Minibinder mutants against a RidA family protein

Target, a RidA family protein from Burkholderiales: MTYPFDCFNPTELGAPLGPYSQALAVPLHSQLLLLSGQTPLRQDGSIPESFDEQAELVWHRIGLALAEAGLGYQHICRVVTYLVDPADAPAHARVRARHLGTARPASTGIVVPRLFNAAYKLEVEVTAAWLPTASTAVPVAR

Starting design: GERYVAFAAPGAILLIKAEDEEEAEEIIEELREYAEENGPYAAQPVPEGWSEEDLIETAKLGIENDPKYDNVEVAEDIDDLKEKVEENARRRR

All structures and binding effects here come from computation, not from measurement.

1. The first mutant is p.Leu61Ile/p.Asn71Gln. Leu61, in binder helix 2, rests against target Ala97 and hydrogen-bonds to target Arg104 through its backbone; Asn71, in strand 4, has no lasting contact. The binder bearing both changes is predicted to outperform the starting design and becomes the best design so far. Ile61 keeps those contacts and adds target Gly18, Pro19 and Arg94, while binder Trp50 and Leu55 reach target Leu17. Since Gln71 makes no stable contact either, fuller packing around the branched isoleucine is the likelier cause.

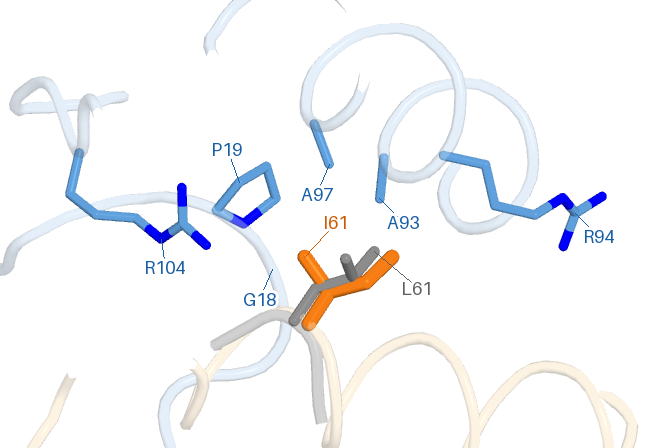
p.Leu61Ile near target Gly18, Pro19, Arg94 and Ala97, with the old side chain gray, the new one orange and target residues blue. Here and below, any dashes link polar atoms that lie close in one sampled model; the text follows the consensus of the predictions, so the two can differ.

2. In p.Gln44Val/p.Trp50Phe/p.Ile61Tyr/p.Gly62Ala, the changes replace strand 3 Gln44, hydrogen-bonded to the target Ala15 backbone; loop Trp50, against target Leu17, Ala89 and Pro90; the newly placed Ile61; and helix 2 Gly62, which grazes target Pro16 and Gly18. Prediction places this mutant far below the best design so far. No reliable bound arrangement emerges. Crowding at 61 and 62 or removal of the Gln44 amide could be responsible.

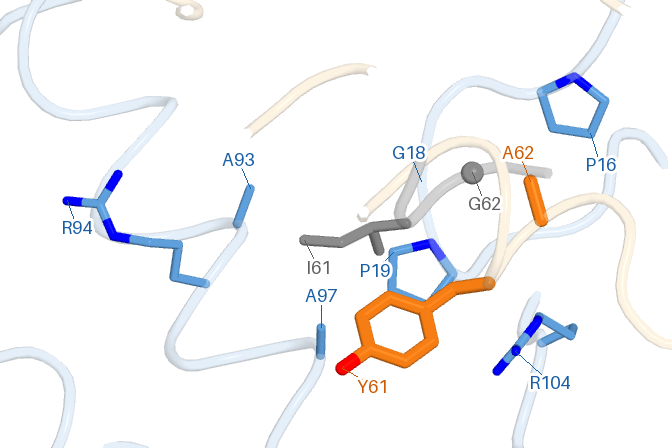
p.Ile61Tyr/p.Gly62Ala with target Pro16, Gly18, Pro19 and Ala97.

3. Next is p.Glu48Gln/p.Thr58Ile/p.Ile61Leu/p.Glu64Pro. Loop Glu48 brushes target Pro86, helix 2 Thr58 contacts target Leu17, Ile61 lies between target Pro19 and Ala97, and loop Glu64 forms a salt bridge with target Arg104. The computed verdict is a large loss. Ile58 adds target Pro90 and a backbone bond to Gly18, and Leu61 stays well packed, but Pro64 only skims Arg104. Proline has no charge and constrains the backbone, which makes it the main suspect.

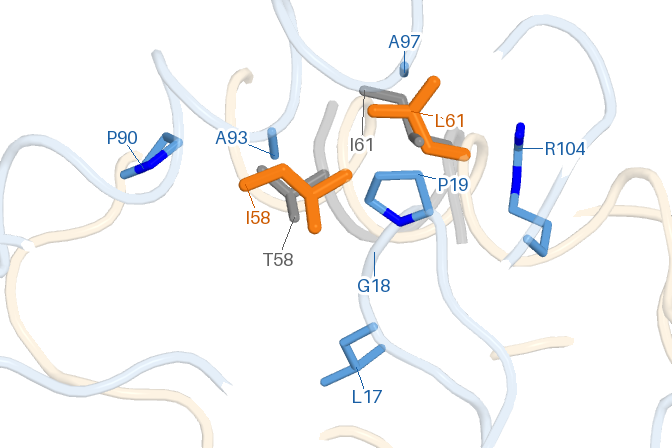
p.Ile61Leu/p.Thr58Ile with target Leu17, Gly18, Pro19, Pro90 and Ala97.

4. The mutant p.Tyr41Glu/p.Asp54Leu alters a loop tyrosine that grazes target Thr11 and a helix 2 aspartate that contacts target Pro90 and pairs with Arg94. Predicted binding is reduced. Glu41 remains marginal, and Leu54 touches both former partners without the salt bridge. A hydrocarbon side chain probably suits the charged target arginine less well.

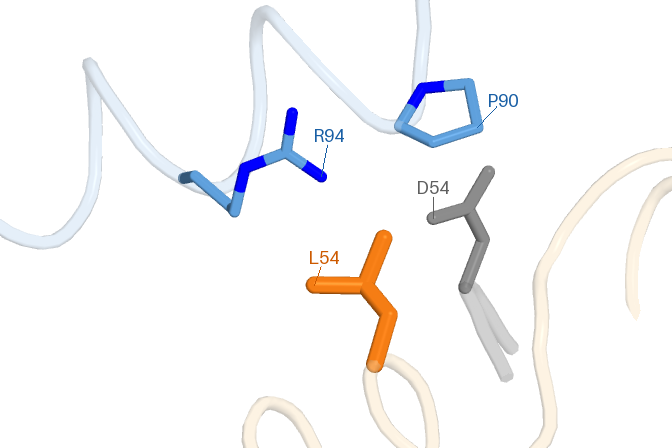
p.Asp54Leu beside target Pro90 and Arg94.

5. In p.Ala8Thr/p.Lys68Ser, the original Ala8 of strand 1 touches target Ala15, and loop Lys68 hydrogen-bonds to the target Asn9 backbone. The modelled grip neither tightens nor loosens, so the changes are not kept. Thr8 reaches target Gly14 and bonds to the Ala15 backbone, while Ser68 loses contact. The new bond may offset the lost one.

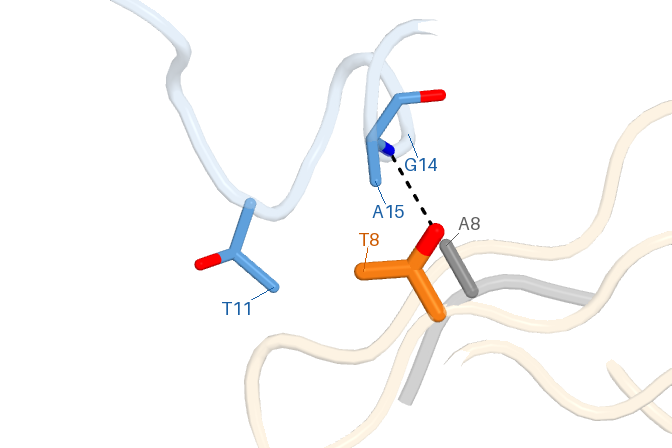
p.Ala8Thr near target Thr11, Gly14 and Ala15.

6. The changes p.Ile13Val/p.Glu57Asp/p.Asn65Gln/p.Tyr69Glu affect strand 2 Ile13, against target Ala15; helix 2 Glu57, paired with target Arg94; loop Asn65, close to target Thr102 and Arg104; and loop Tyr69, against target Pro16. The mutant's predicted hold is weaker. Val13 keeps its contact, but the other new residues make no lasting ones. Aspartate may be too short at 57, and glutamate lacks the ring that tyrosine lays against proline.

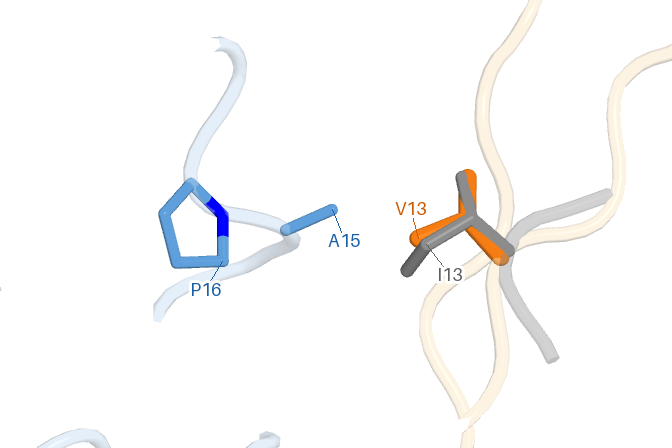
p.Ile13Val next to target Ala15 and Pro16.

7. With p.Asn65Asp/p.Tyr69Val, the residues replaced are again Asn65, at the fringe of target Thr102 and Arg104, and Tyr69, on target Pro16. This binder is predicted to fall far short of the best design so far. Asp65 gains no salt bridge, Val69 loses Pro16, and binder Glu57 loses its charge pairing with target Arg94. Removing the aromatic ring plausibly contributes, though the change at 65 may too.

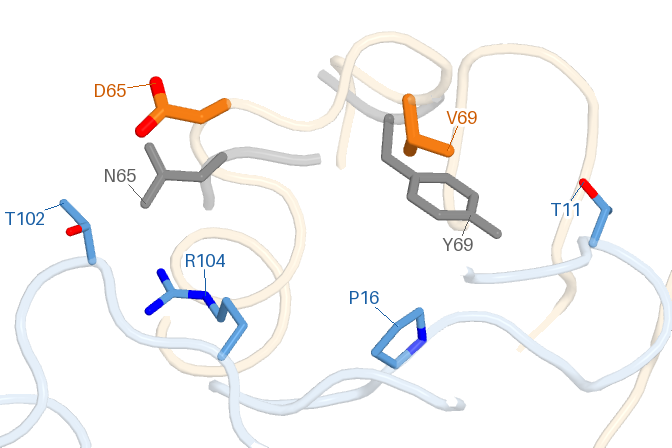
p.Tyr69Val/p.Asn65Asp with target Thr11, Pro16, Thr102 and Arg104.

8. The pair p.Ala6Leu/p.Glu64Ser replaces strand 1 Ala6, in light contact with target Ala15 and Leu17, and the glutamate paired with target Arg104. Modelling puts it below the best design so far. Leu6 meets both its neighbours more fully, and Ser64 hydrogen-bonds to Arg104. Either the lost charge or the added bulk could outweigh the extra packing.

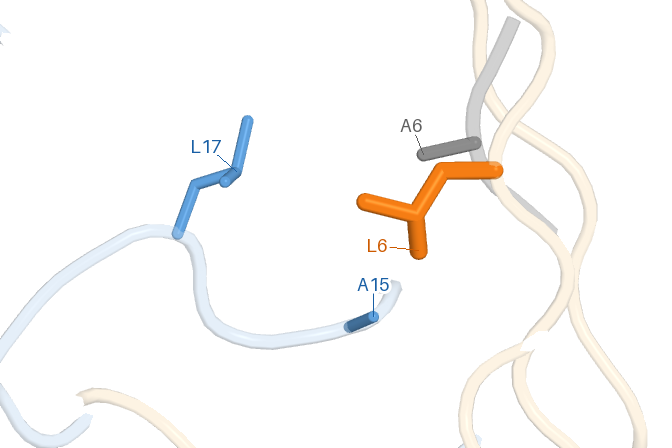
p.Ala6Leu beside target Ala15 and Leu17.

9. In p.Trp50Phe/p.Asp54Asn, the outgoing tryptophan spans target Leu17, Ala89 and Pro90, and the aspartate pairs with target Arg94. The predicted verdict is a loss. Phe50 keeps Ala89 and Pro90 but leaves Leu17, as do binder Leu55 and Thr58. Neutral Asn54 hardly reaches target Pro90 or Arg94. Giving up the salt bridge with little in return is a plausible cost.

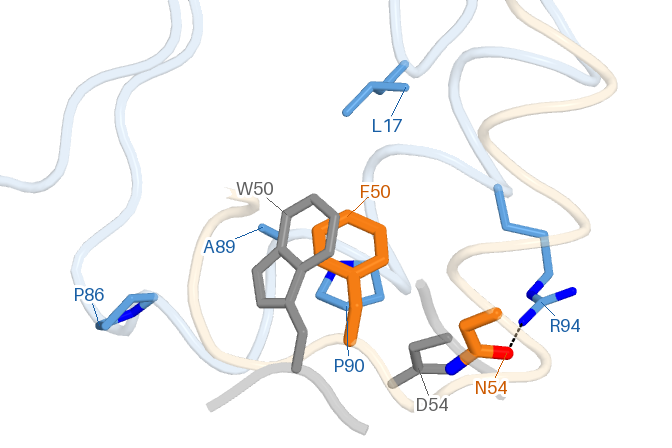
p.Trp50Phe/p.Asp54Asn with target Leu17, Ala89, Pro90 and Arg94.

10. The mutant p.Trp50Glu/p.Ala59Val/p.Gly62Lys/p.Asn65His changes Trp50, on target Leu17, Ala89 and Pro90, and residues with only glancing contacts: helix 2 Ala59 and Gly62 near target Pro16, and Asn65 near target Arg104. Computed binding is greatly reduced. The model finds no convincing placement on the target. A charge against a nonpolar patch and a long side chain in place of glycine are both possible causes.

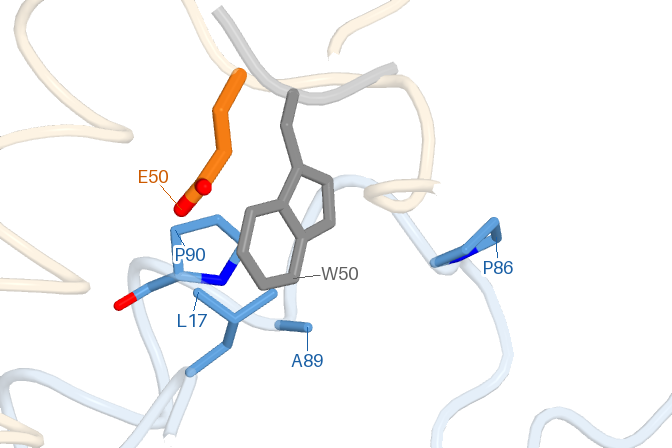
p.Trp50Glu, overlaid on the earlier design's pose, with target Leu17, Pro86, Ala89 and Pro90.

11. Next comes p.Ala8Ser/p.Trp50Phe/p.Thr58Asn/p.Ile61Leu. Ala8 touches target Ala15, Trp50 and Thr58 share target Leu17, and Ile61 bridges target Pro19 and Ala97. The predicted grip tightens, making this the best design so far. Ser8 bonds to the target Ala15 backbone, Phe50 covers target Ala89, Pro90 and Ala93, and Asn58 bonds backbone to backbone with target Gly18. Leu61, the starting residue, retains target Pro19 and Arg104, while binder Ile13 and Gln44 take up Leu17. Better hydrogen bonding to the target loop may help, but similar bonds occur in mutants 3 and 5, so no single change earns the credit.

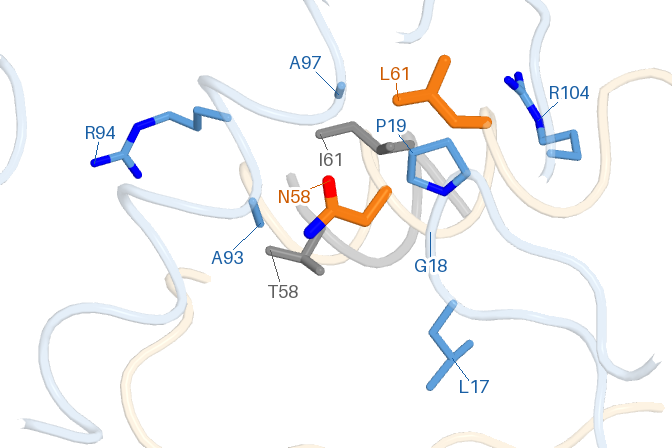
p.Ile61Leu/p.Thr58Asn with target Leu17, Gly18, Pro19 and Arg104.

12. Both changes in p.Ala6Leu/p.Val46Ile lie by target Leu17, which Ala6 contacts and loop Val46 just reaches. The binder bearing them is expected to underperform the best design so far. Both new residues touch Leu17, but binder Ile13 and Gln44 lose it, and Gln44 also loses its bond to target Ala15. The added bulk seems to displace useful contacts.

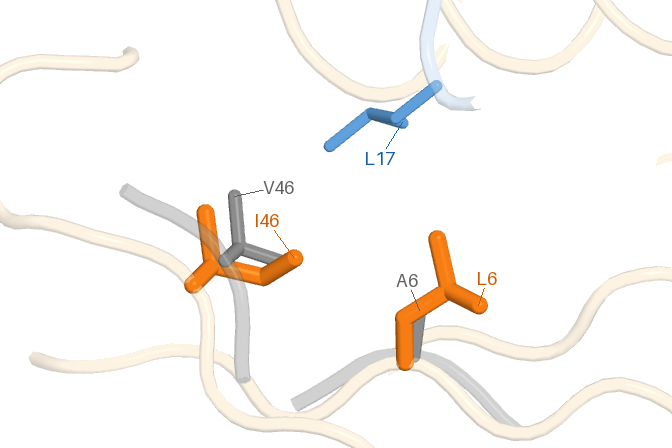
p.Ala6Leu/p.Val46Ile around target Leu17.

13. In p.Ala6Trp/p.Gly62Trp, tryptophans replace the alanine on target Leu17 and the glycine near target Pro16 and Gly18. Prediction ranks the mutant far below the best design so far. Trp6 engages target Ala15, Pro16 and Leu17, and Trp62 touches target Asn9, Ala15, Pro16 and Arg104, yet the backbone bond from binder Asn58 to target Gly18 disappears. The large rings probably push the loop out of its close fit.

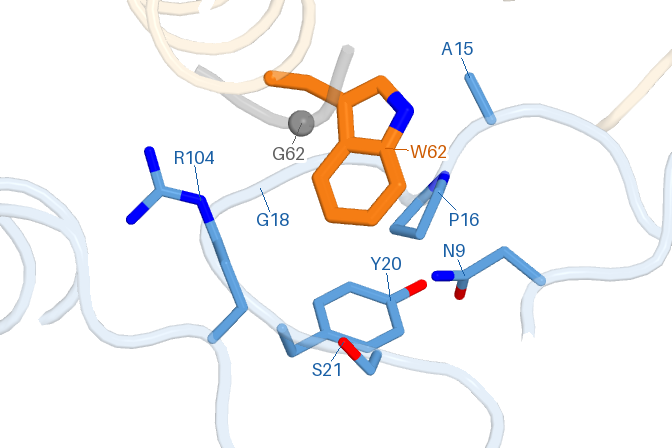
p.Gly62Trp among target Asn9, Ala15, Pro16, Gly18 and Arg104.

14. The pair p.Pro40His/p.Asp54Gln replaces a loop proline skirting target Thr11 and Glu12, and the aspartate paired with target Arg94. The computed verdict is neutral, and neither change is kept. His40 stays peripheral, while Gln54 contacts target Pro90 and bonds to its backbone. That bond, which Leu54 and Asn54 lack, may compensate for the salt bridge.

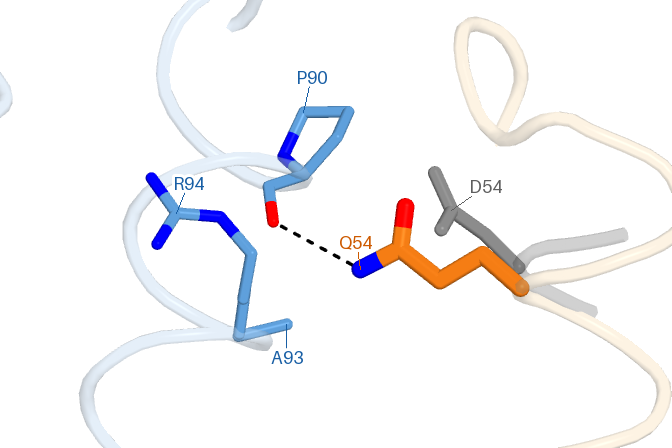
p.Asp54Gln near target Pro90, Ala93 and Arg94.

15. In p.Ile13Val/p.Glu64Gln, the old isoleucine touches target Ala15 and Leu17, and the glutamate pairs with target Arg104. Predicted binding is about unchanged, and the best design so far stands. Val13 makes only faint contact, and Gln64 hydrogen-bonds to Arg104. A long polar side chain apparently suffices at 64, and close packing at 13 looks dispensable.

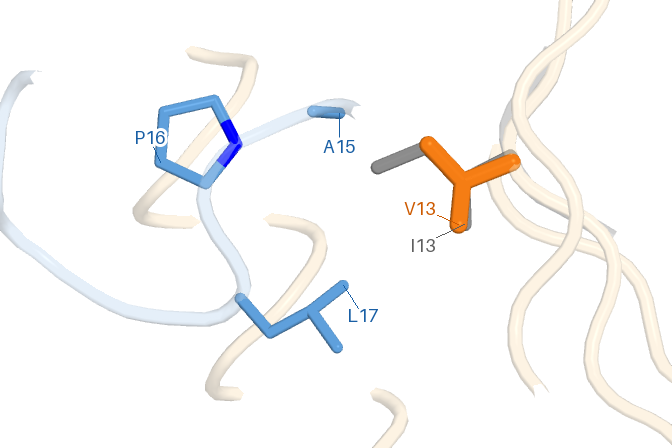
p.Ile13Val with target Ala15, Pro16 and Leu17.

16. The changes p.Leu61Arg/p.Asp66Tyr affect the leucine against target Pro19 and a loop aspartate that brushes target Asn9. The modelled grip loosens greatly. Arg61 leaves Pro19 and bonds to the backbones of target Ala97 and Gly101, while Tyr66 leans on Asn9. Trading nonpolar packing for a positive charge near target arginines may cost more than those bonds return.

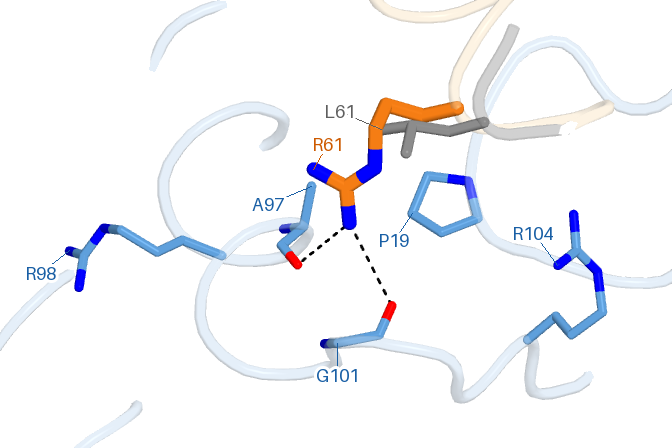
p.Leu61Arg with target Pro19, Ala97, Arg98, Gly101 and Arg104.

17. In p.Ala6Lys/p.Lys68Ala, the residues replaced contact target Leu17 and the target Asn9 backbone, respectively. The predicted hold is weaker. Lys6 keeps Leu17 and bonds to the target Ala15 backbone, while binder Gln44 shifts its bond from there to target Leu13. Ala68 has no stable contact. As with leucine and tryptophan, a larger residue at 6 may disturb the fit.

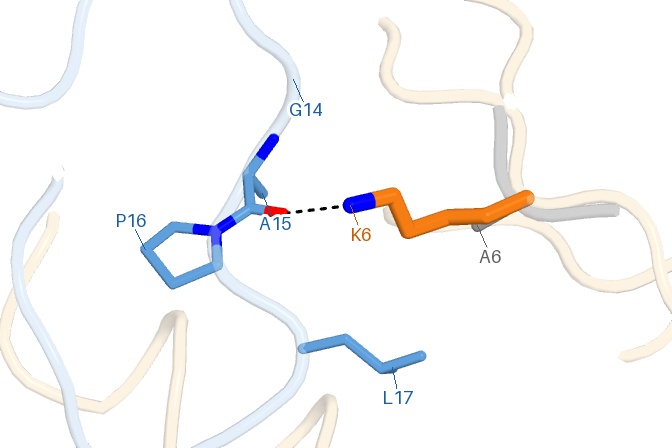
p.Ala6Lys along target Gly14, Ala15, Pro16 and Leu17.

18. The mutant p.Ile13Thr/p.Leu55Ala changes the isoleucine on target Ala15 and Leu17, and a helix 2 leucine that now has no lasting target contact. This binder is predicted to outperform the best design so far and replaces it. Thr13 only grazes the target, Ala55 stays clear, and binder Asn58 now nestles against target Gly18. Smaller side chains may let the loop settle, but the contacts explain little of the gain.

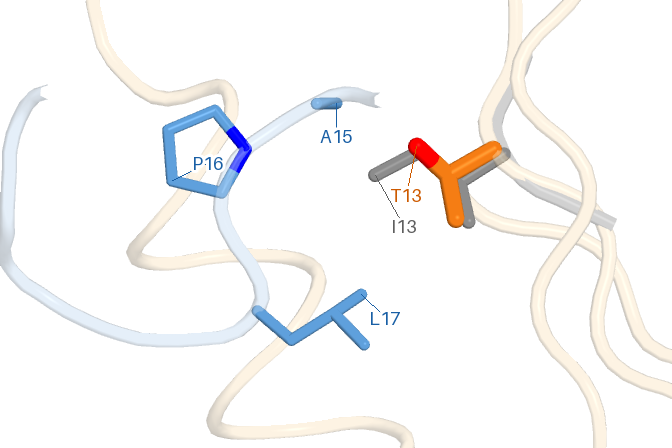
p.Ile13Thr beside target Ala15, Pro16 and Leu17.

Mutant 18 is the best design overall, with a confidently modelled interface and predicted binding far better than at the start. It carries p.Ala8Ser/p.Ile13Thr/p.Trp50Phe/p.Leu55Ala/p.Thr58Asn/p.Asn71Gln.

Final design: GERYVAFSAPGATLLIKAEDEEEAEEIIEELREYAEENGPYAAQPVPEGFSEEDAIENAKLGIENDPKYDQVEVAEDIDDLKEKVEENARRRR

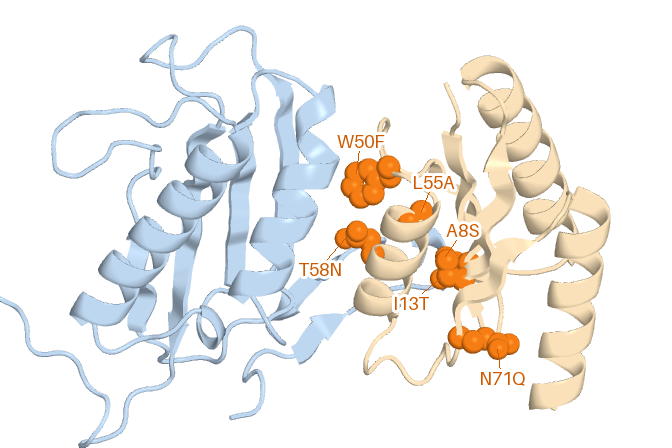
The final complex, with the target pale blue, the binder pale orange and side chains that differ from the start as orange spheres.

The predictions favor a close fit around the target loop from Gly14 to Pro19, though every mutant combines changes, so preferences at single positions are inferred. Binder Ser8 and Gln44 supply polar side chains to the target Ala15 backbone, and the backbone of binder Asn58 bonds to target Gly18. Small residues suit binder positions 6 and 62: every mutant enlarging Ala6 or Gly62 fares worse, even when it adds contacts.

Nonpolar contact is favored from leucine or isoleucine at binder 61, against target Pro19, and from an aromatic ring at 50, over target Ala89 and Pro90. Binder Tyr69 and Asn65 are best retained. Target Arg94 and Arg104 pair with binder Asp54 and Glu64, although glutamine appears tolerable at either position. The predictions argue against charged residues at binder 50 or 61, proline at 64, and extra bulk around the target loop.